Designing a minibinder against a bacterial cupin protein

The target is a bacterial protein containing an (S)-ureidoglycine aminohydrolase cupin domain.

Target sequence: MTHFPGASERSFPSMEVEGCNAWLGDVAASDDPDKTIVSGFFRMEKSDKPLVYDYTYHEMKCIFAGGFTITDETGQSVEARPGDVFYFPAGSQITFETDDFGVGFFCGQRREGEG

Starting binder, a helical design of 70 residues: SRRAARRIQAALRHLRELVAERAEREGMSPEEALELRRRVHEVLVREYEALRRAGRSPSGLKAFVDRLMQ

Folding the sequences together gives this model.
Amino acid sequence: MTHFPGASERSFPSMEVEGCNAWLGDVAASDDPDKTIVSGFFRMEKSDKPLVYDYTYHEMKCIFAGGFTITDETGQSVEARPGDVFYFPAGSQITFETDDFGVGFFCGQRREGEG
Amino acid sequence: SRRAARRIQAALRHLRELVAERAEREGMSPEEALELRRRVHEVLVREYEALRRAGRSPSGLKAFVDRLMQ
């Protein structure tokens, strides 16, 4: 087992999306090359544009702090609060917005650095 | 790699723009636009993953989207 103390408090790199104040950092990846899972944190702050993300992999996300408005490609929309869990299937298109800030813990089936 | 991830996301942004433009031009319903996006997304992701498995750089994905949307 590996312990990652204080991982939620790290500085994460910018997602470099124009108009979006968003950061995403991988904390840990499994060493299984066939079924790799990656966990880390996603942070967004109030932005000029919503963040639109197209999932090419499966991901679970738990809202860790703050809040988001989360909308999928069918138009289903949720006001997400801490403790809420989302499953984002591969092929989904998800829009993230926040009035202040939000932090999510994720586990995605992908390679490290590919979020 | 982050570079590869940025390339697929840029191609997917381009797909979003092309689908929106076609839907407006052709008067597509939301359901028709969603189905078009779903089909092209699937083919694009297959190509991306094939390039990665082969150890090749996923360049030219935007041009690939243009061809799929013809």

The site comprises the target's strand residues Val52 to Tyr55 and Gly91 to Gln93, with loop residues Ser14 to Glu16, Thr56, Glu73, Ala90, Arg111 and Gly113 to Gly115. Every structure and outcome here comes from computer prediction, not from experiment. Each round alters the incumbent, the best design so far, and residues below are the binder's unless assigned to the target.

1. In helix 1, Gln9 hydrogen-bonds to the target's Asp54 backbone; in helix 2, Val45 rests against target Thr56. Going by the prediction, would I regret ordering Q9M/V45A? Probably, since modelled binding gets far worse. No reliable pose emerges. Methionine cannot make glutamine's hydrogen bond and alanine offers less surface, so either replacement could be responsible.

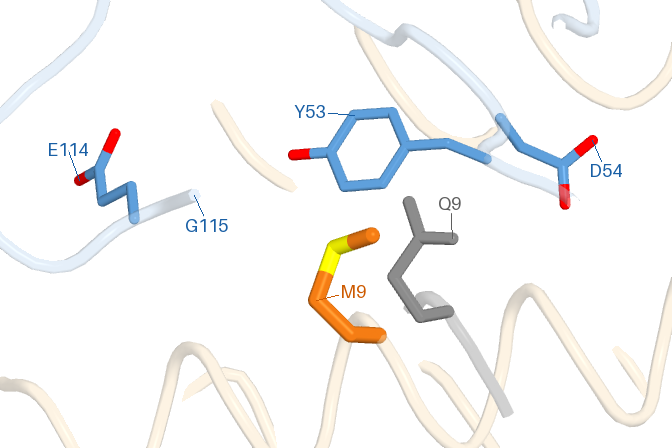
Q9M near target Tyr53, Asp54 and Glu114, with the old side chain gray, the new one orange and target residues blue. Only one of the repeated predictions is pictured each time, with dashes for its possible hydrogen bonds; the text follows the consensus of the predictions, so the two can differ.

2. Arg6 in helix 1 has no lasting contact, while Arg37 in helix 2 forms a salt bridge with target Asp54 and bonds to the target's Gly91 backbone. Would R6D/R37H strengthen the predicted grip? No, it weakens it. The placement becomes uncertain. Shorter, mostly neutral histidine probably cannot maintain the bridge, though Asp6 may also contribute.

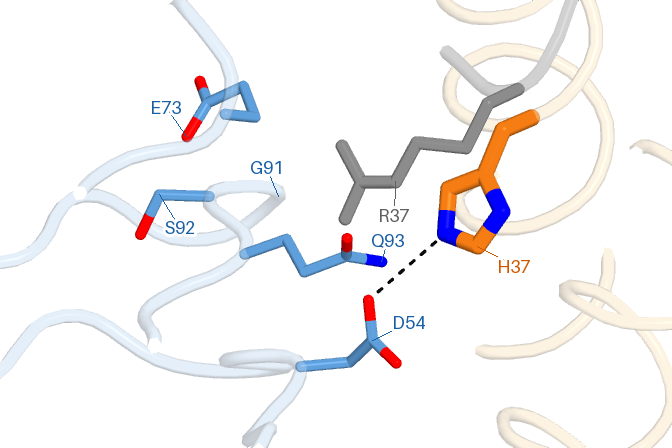
R37H near target Asp54, Glu73 and Gly91.

3. Arg2, at the start of helix 1, lies against target Gly113, and Arg6 has no regular partner. Judge R2Q/R6D: does computed binding drop? Yes, it drops. Gln2 makes a backbone-to-backbone hydrogen bond with target Gly113, and Asp6 finds no partner. Losing positive charge near an acidic site may be the cost.

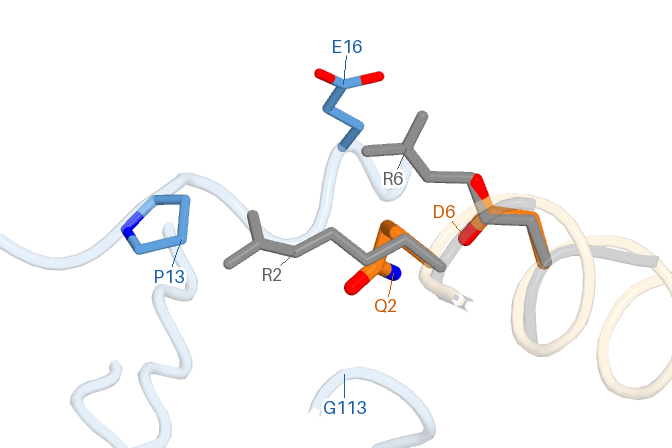
R2Q/R6D near target Pro13, Glu16 and Gly113.

4. Arg37 links helix 2 to the target's Asp54 and Gly91. What is the expected binding outcome of R37E? Probably much diminished binding. The model settles on no convincing pose. In the starting arrangement, glutamate would likely turn attraction to target Asp54 into repulsion.

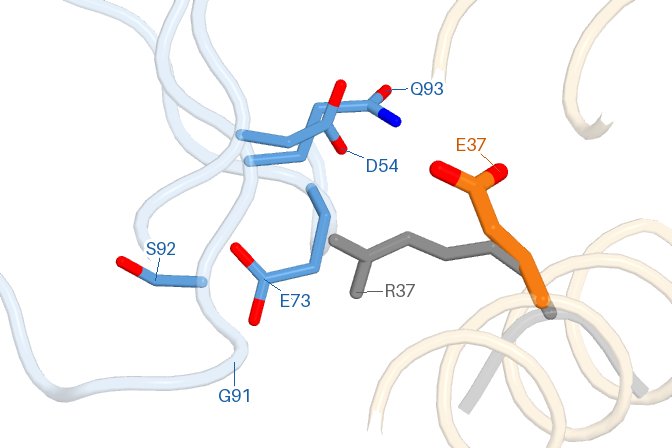
R37E, laid onto the earlier design's pose, near target Asp54, Glu73 and Gly91.

5. His41 in helix 2 sits against target Gly91. True or false: H41F is predicted to bind less tightly than the incumbent. False; it is predicted to bind more tightly, and becomes the incumbent. Phe41 covers both Gly91 and Thr56 of the target, while Val45 loses touch with that threonine. A broad nonpolar ring probably suits the surface that glycine leaves exposed.

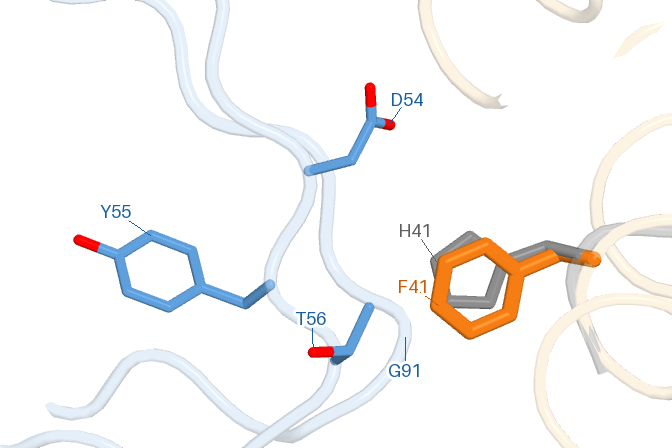
H41F near target Tyr55, Thr56 and Gly91.

6. Gln9 now leans on target Tyr53 as well as bonding to the target's Asp54 backbone. Would I regret ordering Q9R for its predicted binding? Not really; it is about unchanged, and the incumbent stays. Arg9 keeps both contacts and adds a hydrogen bond to target Tyr53. Meanwhile Arg6 loses a salt bridge it has in the incumbent, to target Glu16, perhaps cancelling the gain.

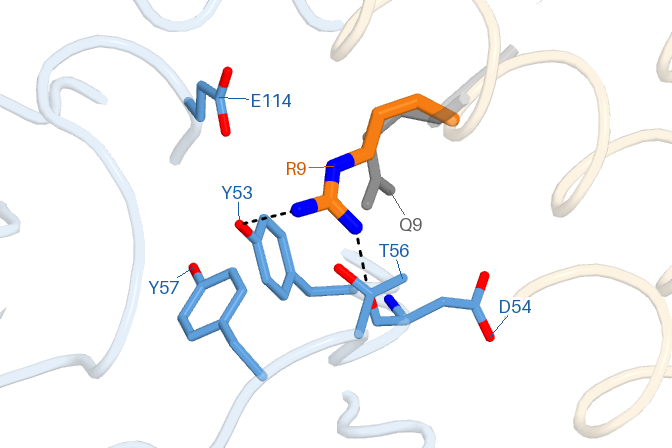
Q9R near target Tyr53, Asp54 and Glu114.

7. Gln9 still touches the target's Tyr53 and Asp54, and Leu34 in helix 2 meets target Glu73. Would Q9R/L34R strengthen the modelled grip? Yes, and both replacements carry forward. The pose shifts: Arg9 bonds to the target's Tyr53 and Glu114 backbone, Ile8 and Leu12 reach target Thr56, and Arg37 gives up its salt bridge. Since Q9R alone changes little, L34R appears to matter in this pairing. Arg34 holds no lasting contact, however, so its role is unexplained.

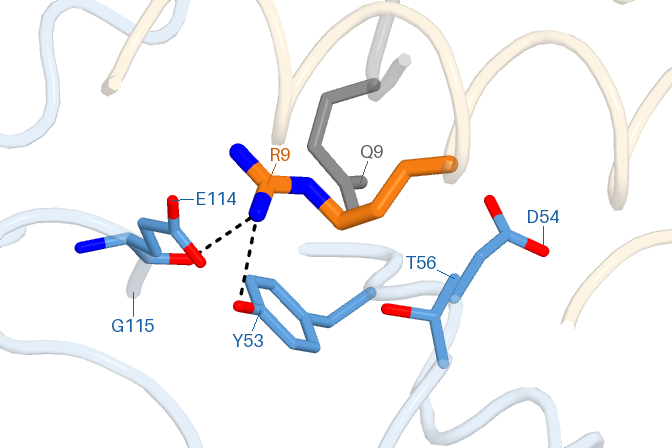
Q9R near target Tyr53, Asp54, Thr56 and Glu114.

8. Ile8 in helix 1 rests on target Thr56, and Val45 has no regular contact. Judge I8L/V45M: does predicted binding drop? No, it climbs, giving a new incumbent. Leu8 stays on target Thr56 and Met45 grazes it, while Arg9 leaves it. The nonpolar pair may fit better around the threonine's methyl group, but neither earns separate credit.

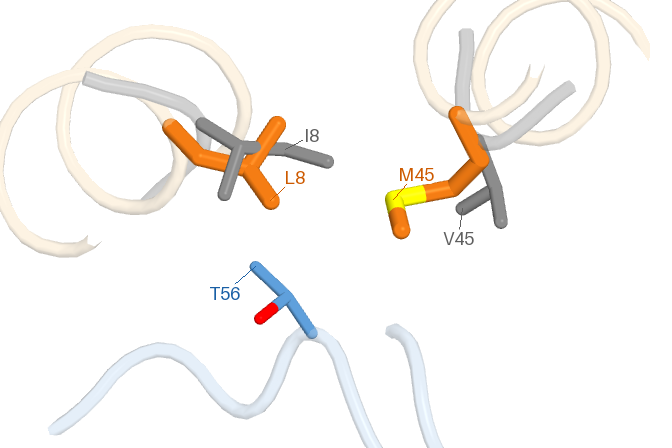
I8L/V45M beside target Thr56.

9. Arg2 bonds to the target's Ser14 backbone. Arg9 lies along target Tyr53 and Asp54, bonding to that tyrosine and to the target's Glu114 and Gly115 backbone. What binding outcome is expected of R2Y/R9D? Probably a large loss. The pose moves, Tyr2 settles against target Gly113, and Asp9 only brushes target Gly115. A short acid seems ill suited to replace a long hydrogen-bond donor among acidic neighbours, although Tyr2 may share the blame.

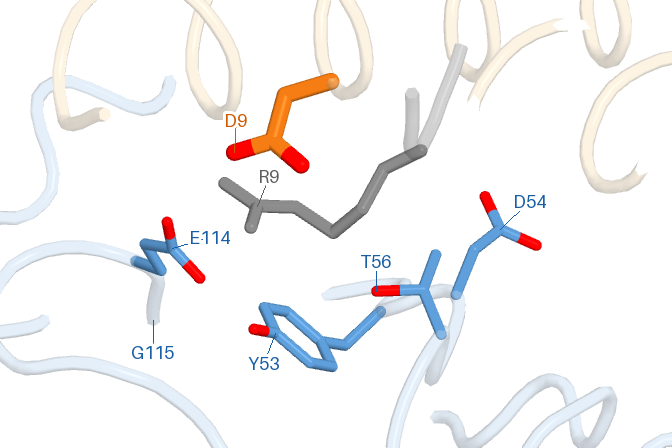
R9D near target Tyr53, Asp54, Glu114 and Gly115.

10. Leu12 in helix 1 contacts the target's Asp54, Thr56 and Gly91, while Arg37 now lacks a stable partner. True or false: L12V/R37F has weaker computed binding than the incumbent. False; it is computed to bind more tightly, and takes over. Val12 makes only light contact, Phe37 covers target Gly91, and Met45 settles onto target Thr56 as Phe41 leaves it. Arg2 also gains a salt bridge to target Glu16. Smaller valine may make room for the ring, and with Arg37's bridge already gone, its charge is probably dispensable.

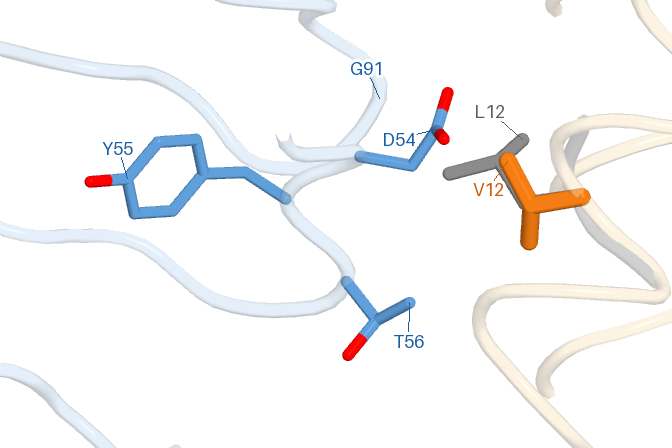
L12V near target Asp54, Thr56 and Gly91.

11. Tyr48 in helix 2 just grazes target Glu114. Is Y48A an order I would regret, on predicted binding? Not really; it stays about level, and the incumbent remains. Ala48 makes no lasting contact, and Ser1 loses its backbone bond to target Glu114. The ring apparently contributes little to the interface.

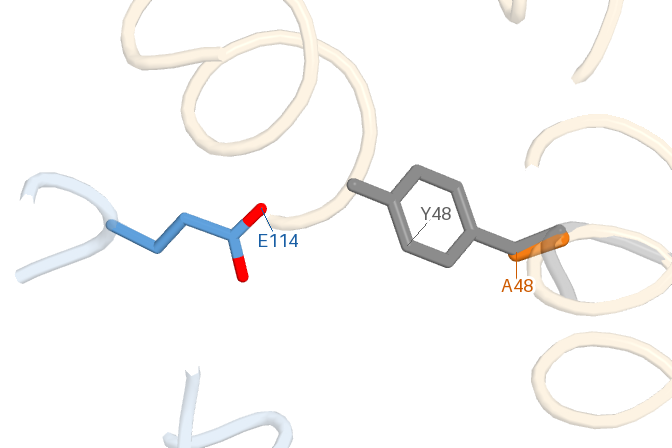
Y48A beside target Glu114.

12. Arg2 engages the target's Glu16 and Ser14 backbone, and Arg6 bonds to the target's Met15 backbone. Would R2T/R6K strengthen the predicted grip? No, it stays roughly where it was, so neither replacement is kept. Thr2 makes a backbone bond with target Gly113, and Lys6 takes over the bridge to target Glu16. The new contacts plausibly compensate for the old.

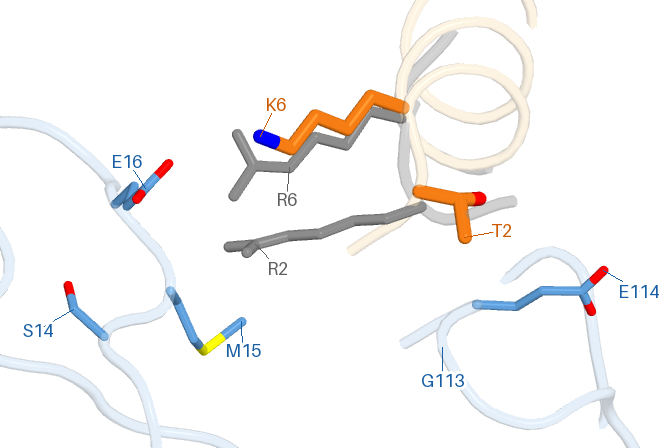
R2T/R6K near target Ser14, Met15, Glu16 and Gly113.

13. Arg2 retains its links to the target's Ser14 and Glu16. Judge R2L: does modelled binding drop? No, it holds steady, and the incumbent stands. Leu2 lies against target Glu114 instead. The arginine's polar contacts seem exchangeable, perhaps because they sit at the helix tip, where water competes for them.

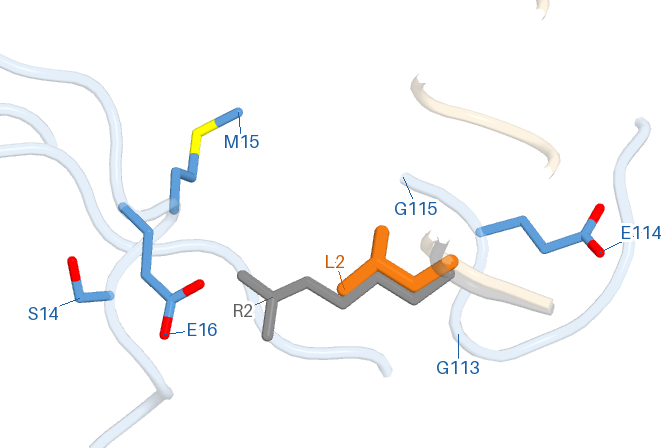
R2L near target Ser14, Glu16 and Glu114.

14. Phe41 covers the target's Ala90 and Gly91. Farther along helix 2, Arg52 lies against target Arg111 despite their like charges. What is expected of F41L/R52K? Probably greatly diminished binding. Leu41 scarcely reaches target Gly91, Lys52 merely brushes target Glu114, and Met45 comes off target Thr56. Losing the ring is a likely cause, consistent with round 5, but the lysine's effect cannot be separated.

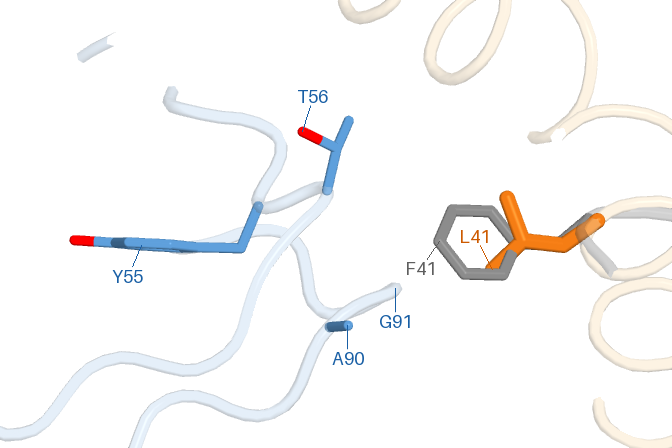
F41L near target Thr56, Ala90 and Gly91.

15. Ser1, just ahead of helix 1, bonds through its backbone to target Glu114, which Tyr48 touches lightly. True or false: S1D/Y48F is predicted to bind less tightly than the incumbent. False; predicted binding is roughly equal, and the incumbent stays. Asp1 preserves the bond, probably because it needs no particular side chain. Phe48 has no regular contact, and Arg52 gains a salt bridge to target Glu114.

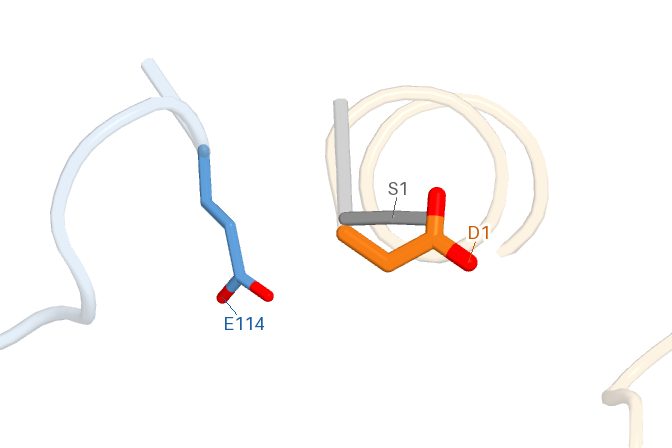
S1D beside target Glu114.

16. Arg2 engages the target's Ser14 and Glu16. Arg13 in helix 1 lies across target Val52 and Asp54, bonding to the former's backbone and forming a salt bridge with the latter. Would the prediction make me regret ordering R2T/R13A? Probably; modelled binding gets worse. Thr2 bonds to the target's Gly113 backbone, and Ala13 hardly touches target Asp54. Because Thr2 is tolerated in round 12, albeit alongside Lys6, losing Arg13 is the likelier cause.

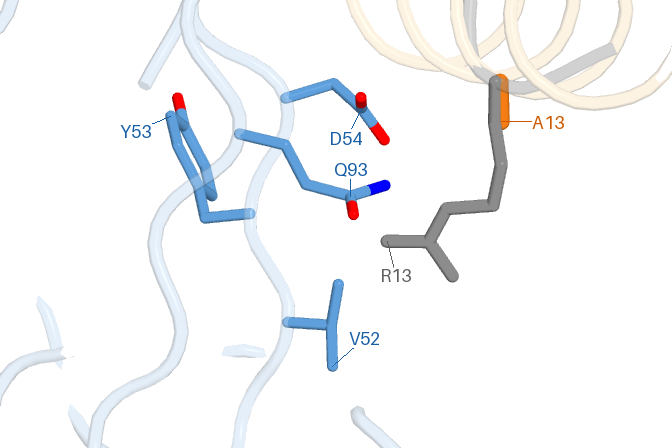
R13A near target Val52, Tyr53 and Asp54.

The best design is the incumbent from round 10, carrying I8L/Q9R/L12V/L34R/R37F/H41F/V45M. Its interface is modelled with confidence, and its predicted binding is far better than the starting design's.

Final sequence: SRRAARRLRAAVRHLRELVAERAEREGMSPEEARELFRRVFEVLMREYEALRRAGRSPSGLKAFVDRLMQ

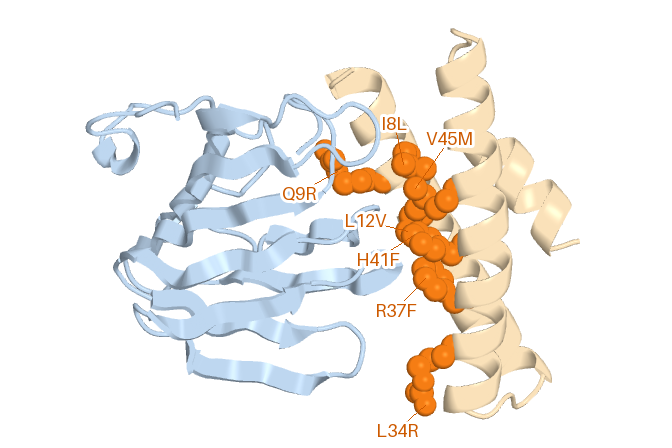
The final complex, with the target pale blue, the binder pale orange and side chains that differ from the start as orange spheres.

The predictions favor a binder that pairs long, positive hydrogen-bond donors with a nonpolar patch. Arg9 spans the target's Tyr53 and its Glu114 and Gly115 backbone, while Arg13 and Arg16 form salt bridges with target Asp54. Phenylalanines at 37 and 41 cover target Gly91, with the clearest evidence for Phe41, and Leu8 and Met45 flank target Thr56. Val12 and Arg34 arrive in successful pairs, though their own roles remain uncertain. Glu49 and Arg52 both meet target Arg111.

Positions 1, 2 and 48 appear tolerant in the final pose. The predictions argue against acids facing the target's Asp54 region and, less certainly, against shortening Arg13 or removing the ring at 41. They also favor reconsidering a position once the pose moves, as position 37 passes from a salt bridge to aromatic packing.